The target was the bacterial tRNA (adenosine(37)-N6)-threonylcarbamoyltransferase complex dimerization subunit type 1, TsaB.

Target sequence: MFLFINTSENKKLTAALVSDKRAVLDKINLEINQNHSEKLLPAVEKILKRNKIVLKDLAGVGVAAGPGSFTGVRVGVAATNALGFALDIPVVGVKCEKGKNLIREAFGNFEAGKFSRPAMPVYKI

Starting minibinder, 68 residues: MSARERVYRDKGRQLPGVPREQAERLAQYVAAMVSGKEPPSEPAEAARRALRPDQRAAFDVFVRIQQQ

Here is the predicted structure of the unmutated complex.
């Protein structure tokens, strides 16, 4: 079971749950106003609870690494790294690009063993 | 002091850019949240709010994991 976090947009927060079989099982999209740090953990807990799993059931975490919202990307990356460290699970940062399926790329990197140590923000071109 | 509380105090001191006094207040915050018997003290809550947004997000994740 894999978690994907996208806080790269100023007014949007996404959390998604992905199965070991590459299926997006569930997704939460929240409208926010640059308060990612306050909304992120509650959104993660909500998606886990409604799928009847806990944080310790996660096998990996992917995150939108930017470019995008400066504060939003940093919040998402920091939370992802904390999850990876505390749960001893792999993490993957995925660069945001137009038309790119970030969840598919994150899952592909997990399968290929191409996970990063800490995920790192991508600030811009 | 429980083994769980000791583990966080060490990790709390690893947050970059956090003064020692603030780190001790954050450890108190963790202890209060894990015990659930009393809310965190005002200084402990203020220490959490003084974290940068990215540091606070990471800290809140850590607190939640300790509560499981």
């Amino acid at each position: 079971m894999f978690l994907f976090i996208n806080t790269s947009e100023n007014k949007k927060l996404t959390a998604a749950l992905v199965s070991d079989k590459r299926a997006v099982l569930d997704k939460i999209n929240l409208e926010i106003n640059q308060n990612h740090s306050e909304k992120l953990l509650p959104a993660v807990e909500k998606i886990l609870k409604r799928n009847k799993i806990v944080l310790k059931d996660l096998a990996g975490v992917g995150v939108a690494a930017g470019p995008g919202s400066f504060t939003g990307v940093r919040v998402g990356v920091a939370a992802t790294n904390a999850l990876g460290f505390a749960l001893d699970i792999p993490v993957v940062g995925v660069k945001c690009e137009k038309g790119k399926n970030l969840i598919r790329e994150a899952f592909g990197n997990f399968e290929a063993g191409k996970f990063s140590r800490p995920a790192m923000p991508v600030y811009k071109i | 002091m429980s083994a769980r509380e000791r583990v966080y105090r060490d990790k709390g001191r690893q947050l970059p850019g956090v003064p020692r006094e603030q780190a001790e207040r954050l450890a108190q915050y963790v202890a209060a949240m894990v015990s659930g018997k009393e809310p965190p003290s005002e200084p402990a809550e203020a220490a959490r709010r003084a974290l940068r947004p990215d540091q606070r997000a990471a800290f809140d994740v850590f607190v939640r994991i300790q509560q499981q």

All structures and outcomes described here were computed predictions, not laboratory measurements.

The first variant, P53I, was predicted to weaken binding greatly. In the starting design, P53 in binder helix 4 rested against target T71, whereas the isoleucine variant could not be placed reliably on the target. Proline restricts the backbone and often suits the beginning of a helix, so it may have helped to shape this end of the interface. The starting design remained the current lead.

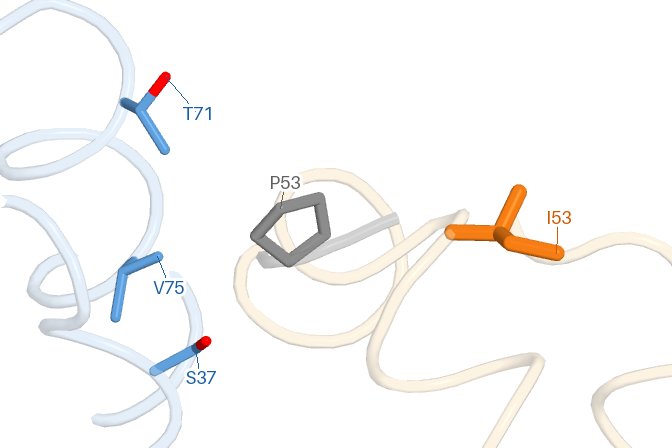
P53I laid onto the earlier design's pose, with the old side chain in gray, the new one in orange and target S37, T71 and V75 in blue. Each close-up shows one of several predicted models, with close polar atoms joined by dashes; the description keeps to bonds found in a majority of the models.

I65L left the modelled interaction essentially unchanged. I65, near the other end of binder helix 4, lay against target A86 and L87, while leucine reached target L55 instead. One hydrophobic contact may have compensated for the loss of the others. The mutation was not kept.

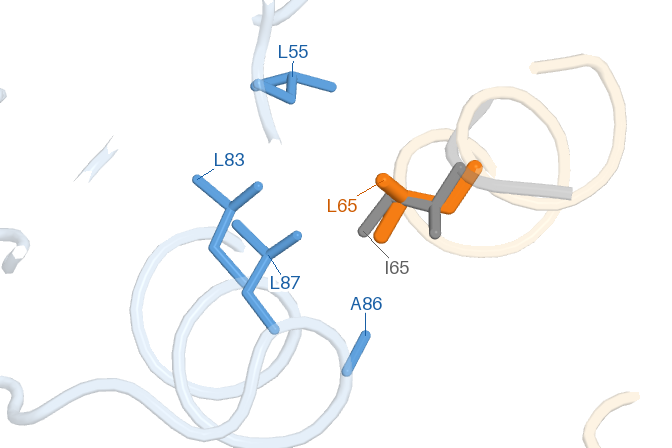
I65L beside target L55, L83, A86 and L87.

For D54S+A58W, the predicted effect was strongly negative. In helix 4 of the current lead, D54 contacted target R74 and A58 sat against target A78, but the variant had no dependable binding pose. Removing an acid beside an arginine and forcing a large ring into the space of a methyl group were both plausible causes, which this variant could not separate.

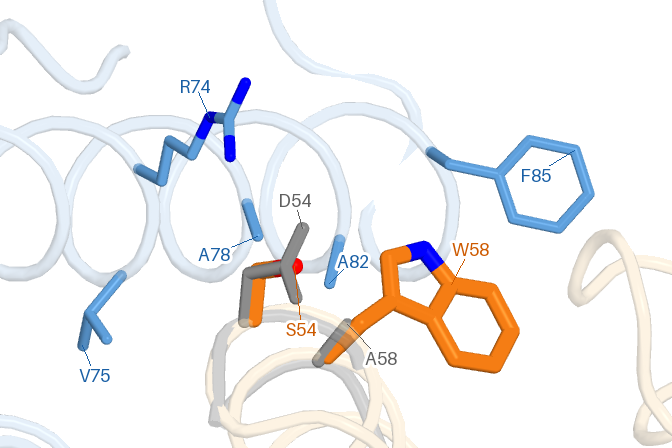
D54S+A58W with target R74, V75, A78, A82 and F85.

The binder mutation E45V was predicted to strengthen binding. Neither glutamate nor valine at this helix 3 position made a persistent contact with the target, so the contacts did not explain the gain. The variant became the current lead.

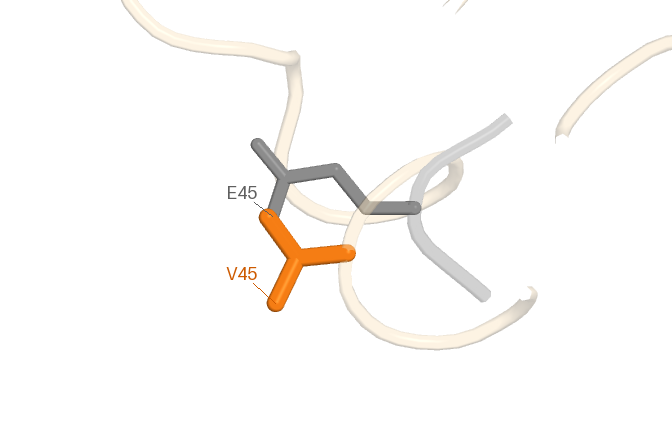
Binder mutation E45V, with no target residue close enough to be drawn.

Adding D60F gave a variant expected to be a much weaker binder. D60 in binder helix 4 had only grazed target S37 and L41, and with phenylalanine the complex could no longer be modelled with confidence. Although a nearby leucine might seem a good partner for an aromatic ring, this edge of the interface may have accommodated a large side chain poorly.

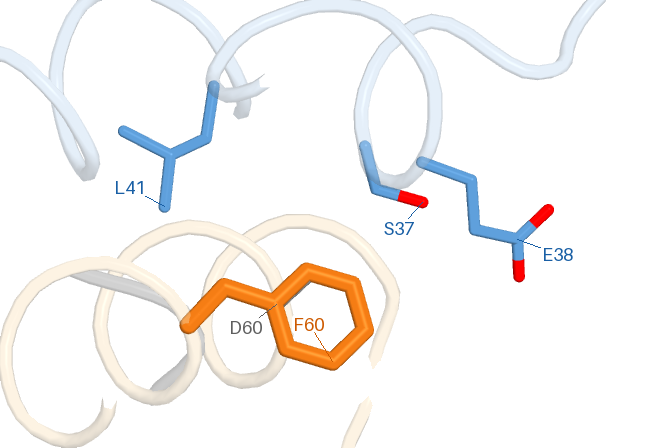
D60F near target S37, E38 and L41.

With R64N, the modelled interaction got weaker. R64 in binder helix 4 lay along target L41 and E45 and formed a salt bridge with that glutamate. Asparagine still touched L41 and made a hydrogen bond to target E45. The result suggested that a short, neutral side chain was an incomplete substitute for a long, positively charged one.

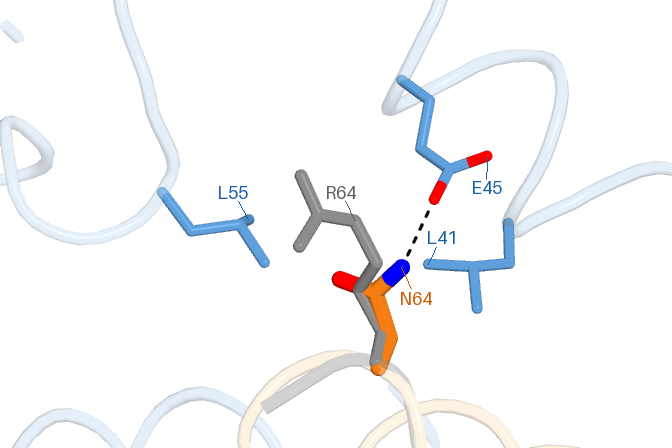
R64N facing target L41, E45 and L55.

Q68H had a negative predicted effect. The binder's terminal glutamine, just beyond helix 4, had brushed target L55 and K56, whereas histidine held no lasting contact. A new contact between binder K11 and target F85 did not make up the difference. The flexible amide may have fitted this site better than a ring, although its light contact offered only a tentative explanation.

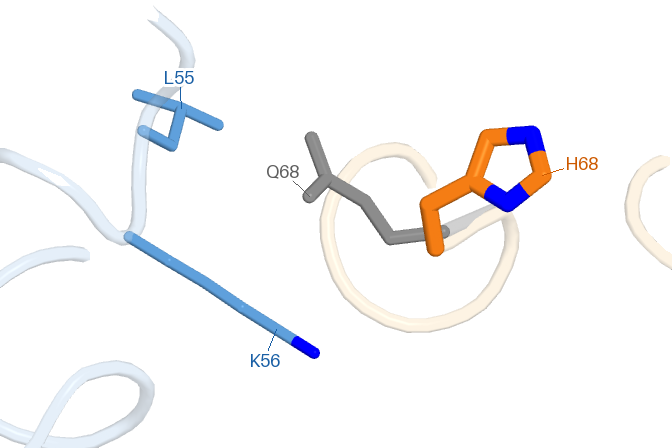
Q68H alongside target L55 and K56.

D54N was predicted to weaken binding. In the current lead, D54 formed a salt bridge with target R74; asparagine stayed against the arginine but lost the charge pairing. A close approach between the like charges of binder R52 and target R74 also disappeared, without rescuing the variant. Because aspartate and asparagine are similar in size, the comparison pointed to the negative charge as the useful feature.

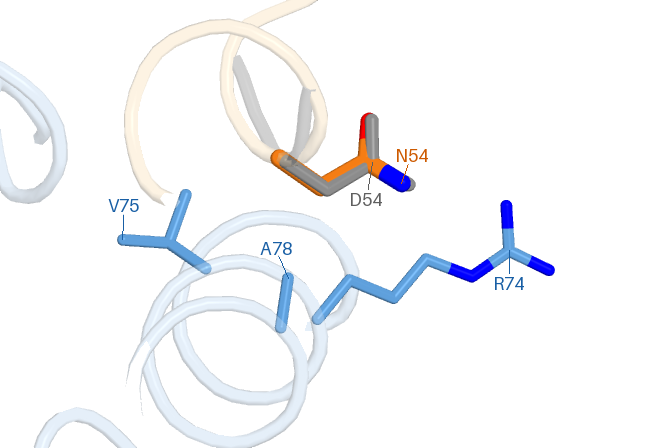
D54N with target R74, V75 and A78.

The M33R+V61I variant was expected to be a weaker binder. Position 33 in binder helix 2 had no stable target contact before or after. In helix 4, V61 had nestled against target A79, A82 and L83, whereas isoleucine met L41, A82 and A86 in a shifted pose. Binder K11 gained contact with target F85, including a hydrogen bond to its backbone, and binder F62 reached target A86. At the other end, binder P53 lost target T71, and binder D54 and R52 drew away from target R74. The larger residue at 61 may have displaced the helix, but neither mutation was tested alone.

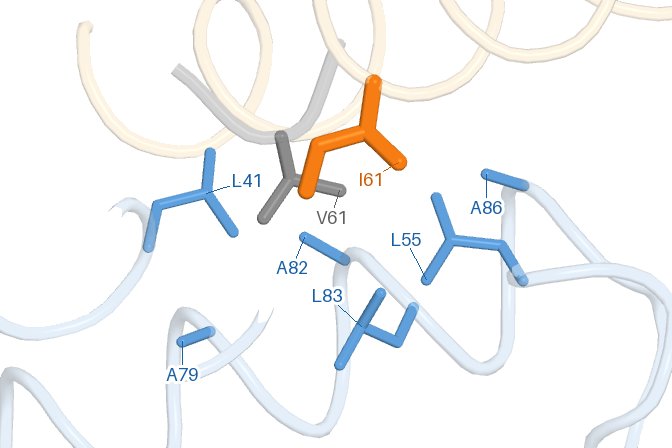
V61I among target L41, L55, A79, A82, L83 and A86.

D54F made the modelled interaction far weaker. It removed the binder aspartate that paired with target R74, and no reliable pose emerged. The loss exceeded that seen with asparagine, suggesting that aromatic bulk added a penalty beyond the missing charge.

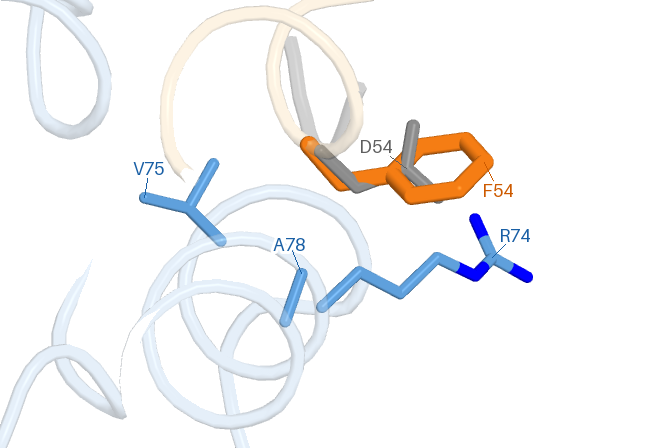
D54F next to target R74, V75 and A78.

I65L, now made in the current lead carrying E45V, had a negative predicted effect. In this background binder I65 already touched target L55 as well as A86 and L87, and leucine retained only L55. What had earlier been an exchange of contacts was now simply a loss, which could explain why the same mutation fared differently.

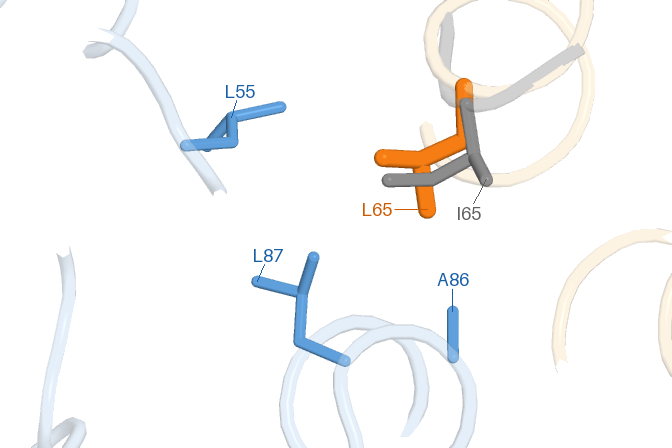
I65L with target L55, A86 and L87.

With G12D, the modelled interaction got stronger. Position 12 in binder helix 1 made no consistent target contact as either residue, leaving no direct explanation at the interface. Glycine tends to destabilize helices, so replacing it may have steadied this one. The mutation joined E45V in the current lead.

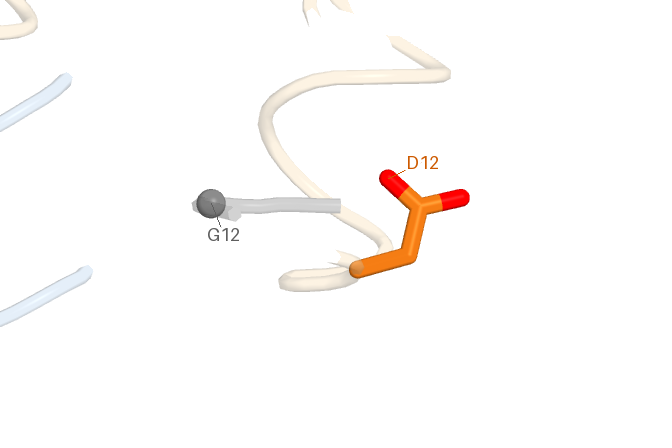
G12D, with the old binder laid onto the new pose and no target residue near enough to be drawn.

D12L+I65T was predicted to strengthen binding. Binder position 12 still had no regular partner on the target, while threonine at 65 kept target A86 and L87 and gave up L55. Elsewhere, binder Q14 and L15 in helix 1 gained contacts with target F85 and A82, respectively. Binder D54 also reached target V75, and binder P53 left target T71. Leucine favors helices more than aspartate does, and threonine preserves the branching of isoleucine close to the backbone, so either mutation could have suited its site. Their contributions were not separated, and both were carried forward with E45V.

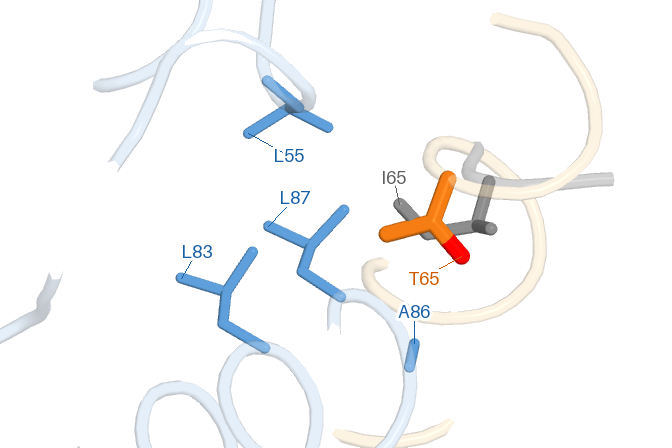
I65T beside target L55, L83, A86 and L87.

The predicted effect of R64K was about neutral. Like the binder arginine, lysine lay against target L41, E45 and L55 and formed a salt bridge with the glutamate. Together with R64N, this suggested that length and positive charge mattered more than the particular charged group. The current lead kept R64.

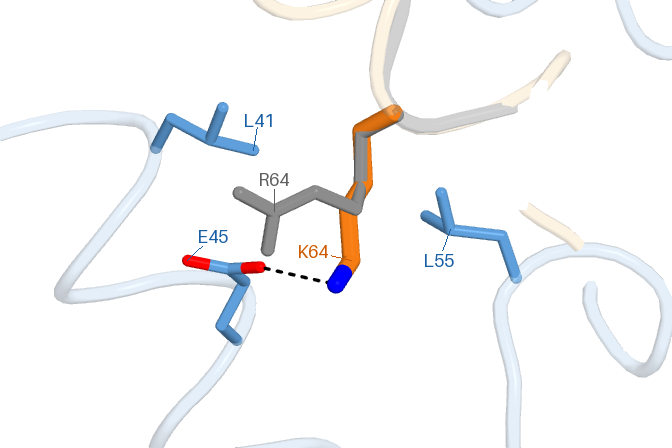
R64K facing target L41, E45 and L55.

The D60R variant was expected to bind more weakly. Binder D60 had made only glancing contact with target L41, whereas arginine formed hydrogen bonds to the backbone of target S37 and E38. However, binder R64 lost its contact with target L55, and binder Q68 lost a hydrogen bond to the L55 backbone. The new bonds appeared to come at the expense of contacts farther along the binder, consistent with the poor tolerance of bulk inferred from D60F.

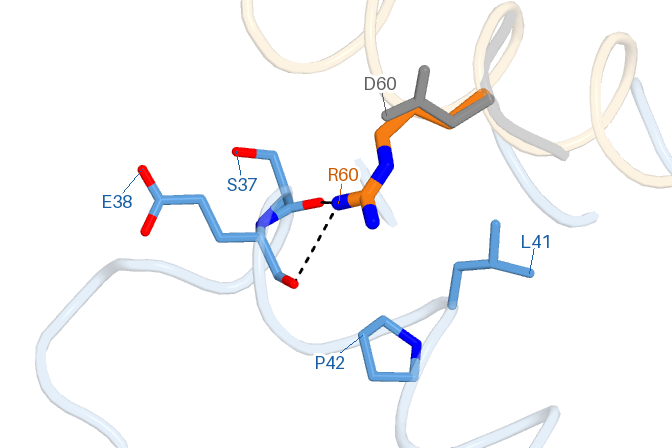
D60R near target S37, E38, L41 and P42.

A58Y was predicted to weaken binding sharply. Binder A58 had touched only target A78, and tyrosine extended to N81 and A82 as well. Binder P53 regained target T71, but binder Q14, L15 and D54 lost their respective contacts with target F85, A82 and V75. The ring probably occupied space needed for helix 1 to approach the target. A need for a small residue here would also fit the result for D54S+A58W.

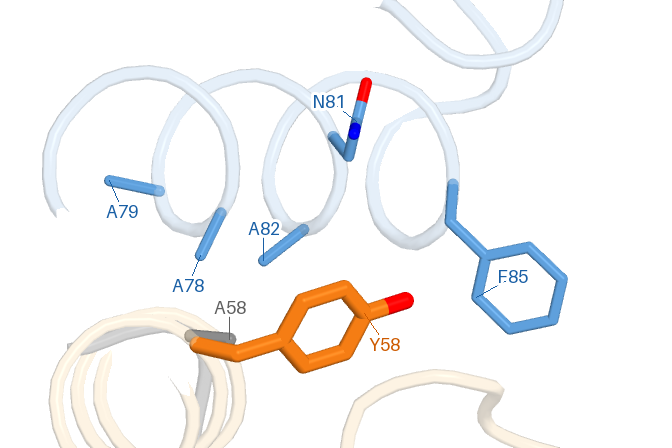
A58Y among target A78, A79, N81, A82 and F85.

For P16L, the predicted effect was positive. Neither residue at this position in binder helix 1 contacted the target persistently, but binder K11 gained a contact with target F85. Proline lacks the backbone hydrogen used in helical hydrogen bonding, so leucine may have allowed the helix to settle more favorably against the target. The mutation was kept.

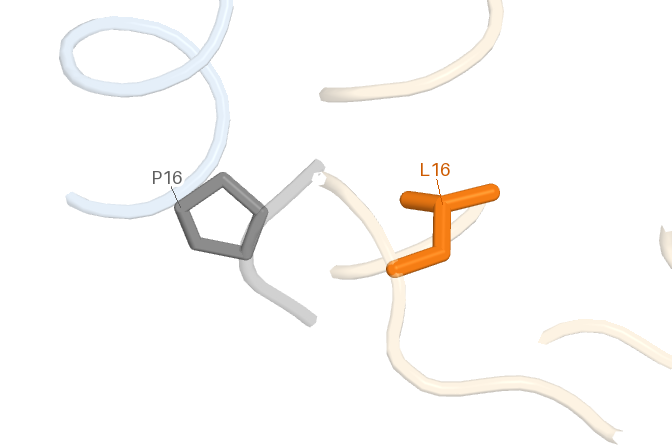
P16L, with the old binder laid onto the new pose and no target residue within drawing range.

The best design overall carried G12L+P16L+E45V+I65T relative to the start. It was expected to be a much stronger binder than the starting design, and its interface was predicted with confidence.

Final sequence: MSARERVYRDKLRQLLGVPREQAERLAQYVAAMVSGKEPPSEPAVAARRALRPDQRAAFDVFVRTQQQ

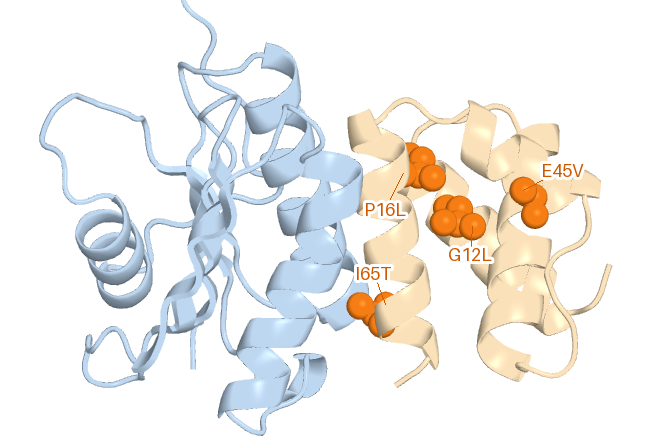
The whole final complex, with the target in pale blue, the binder in pale orange and the side chains that differ from the start as orange spheres.

Taken together, the predictions favored a binder that laid compact side chains from helix 4 against the target's helical surface of alanines and leucines. Binder A58 met target A78, V61 met target A79, A82 and L83, and T65 met target A86 and L87. Position 58 appeared to need a small residue, and valine remained preferred at 61, although its only alternative came with a second mutation. At 65, isoleucine and threonine preserved contacts that leucine lost. Binder A57 and F62 flanked this core, touching target S37 and A86, respectively.

The predictions also favored a complementary charge toward each end of that helix: an acid at binder position 54 for target R74, and arginine or lysine at binder position 64 for target E45. Binder Q68 added contact with target L55. From helix 1, binder K11, Q14 and L15 gathered around target F85, although these positions were never varied. Replacing the neighboring glycine and proline improved predicted binding, as did the binder's E45V, so residues without steady target contacts also mattered.

The changes to avoid, according to the predictions, were aromatic residues at binder positions 54, 58 and 60, arginine at 60, isoleucine in place of P53, histidine at 68, and loss of either salt bridge. Additional contacts at one position did not improve predicted binding in the D60R and A58Y variants, where established contacts elsewhere were lost.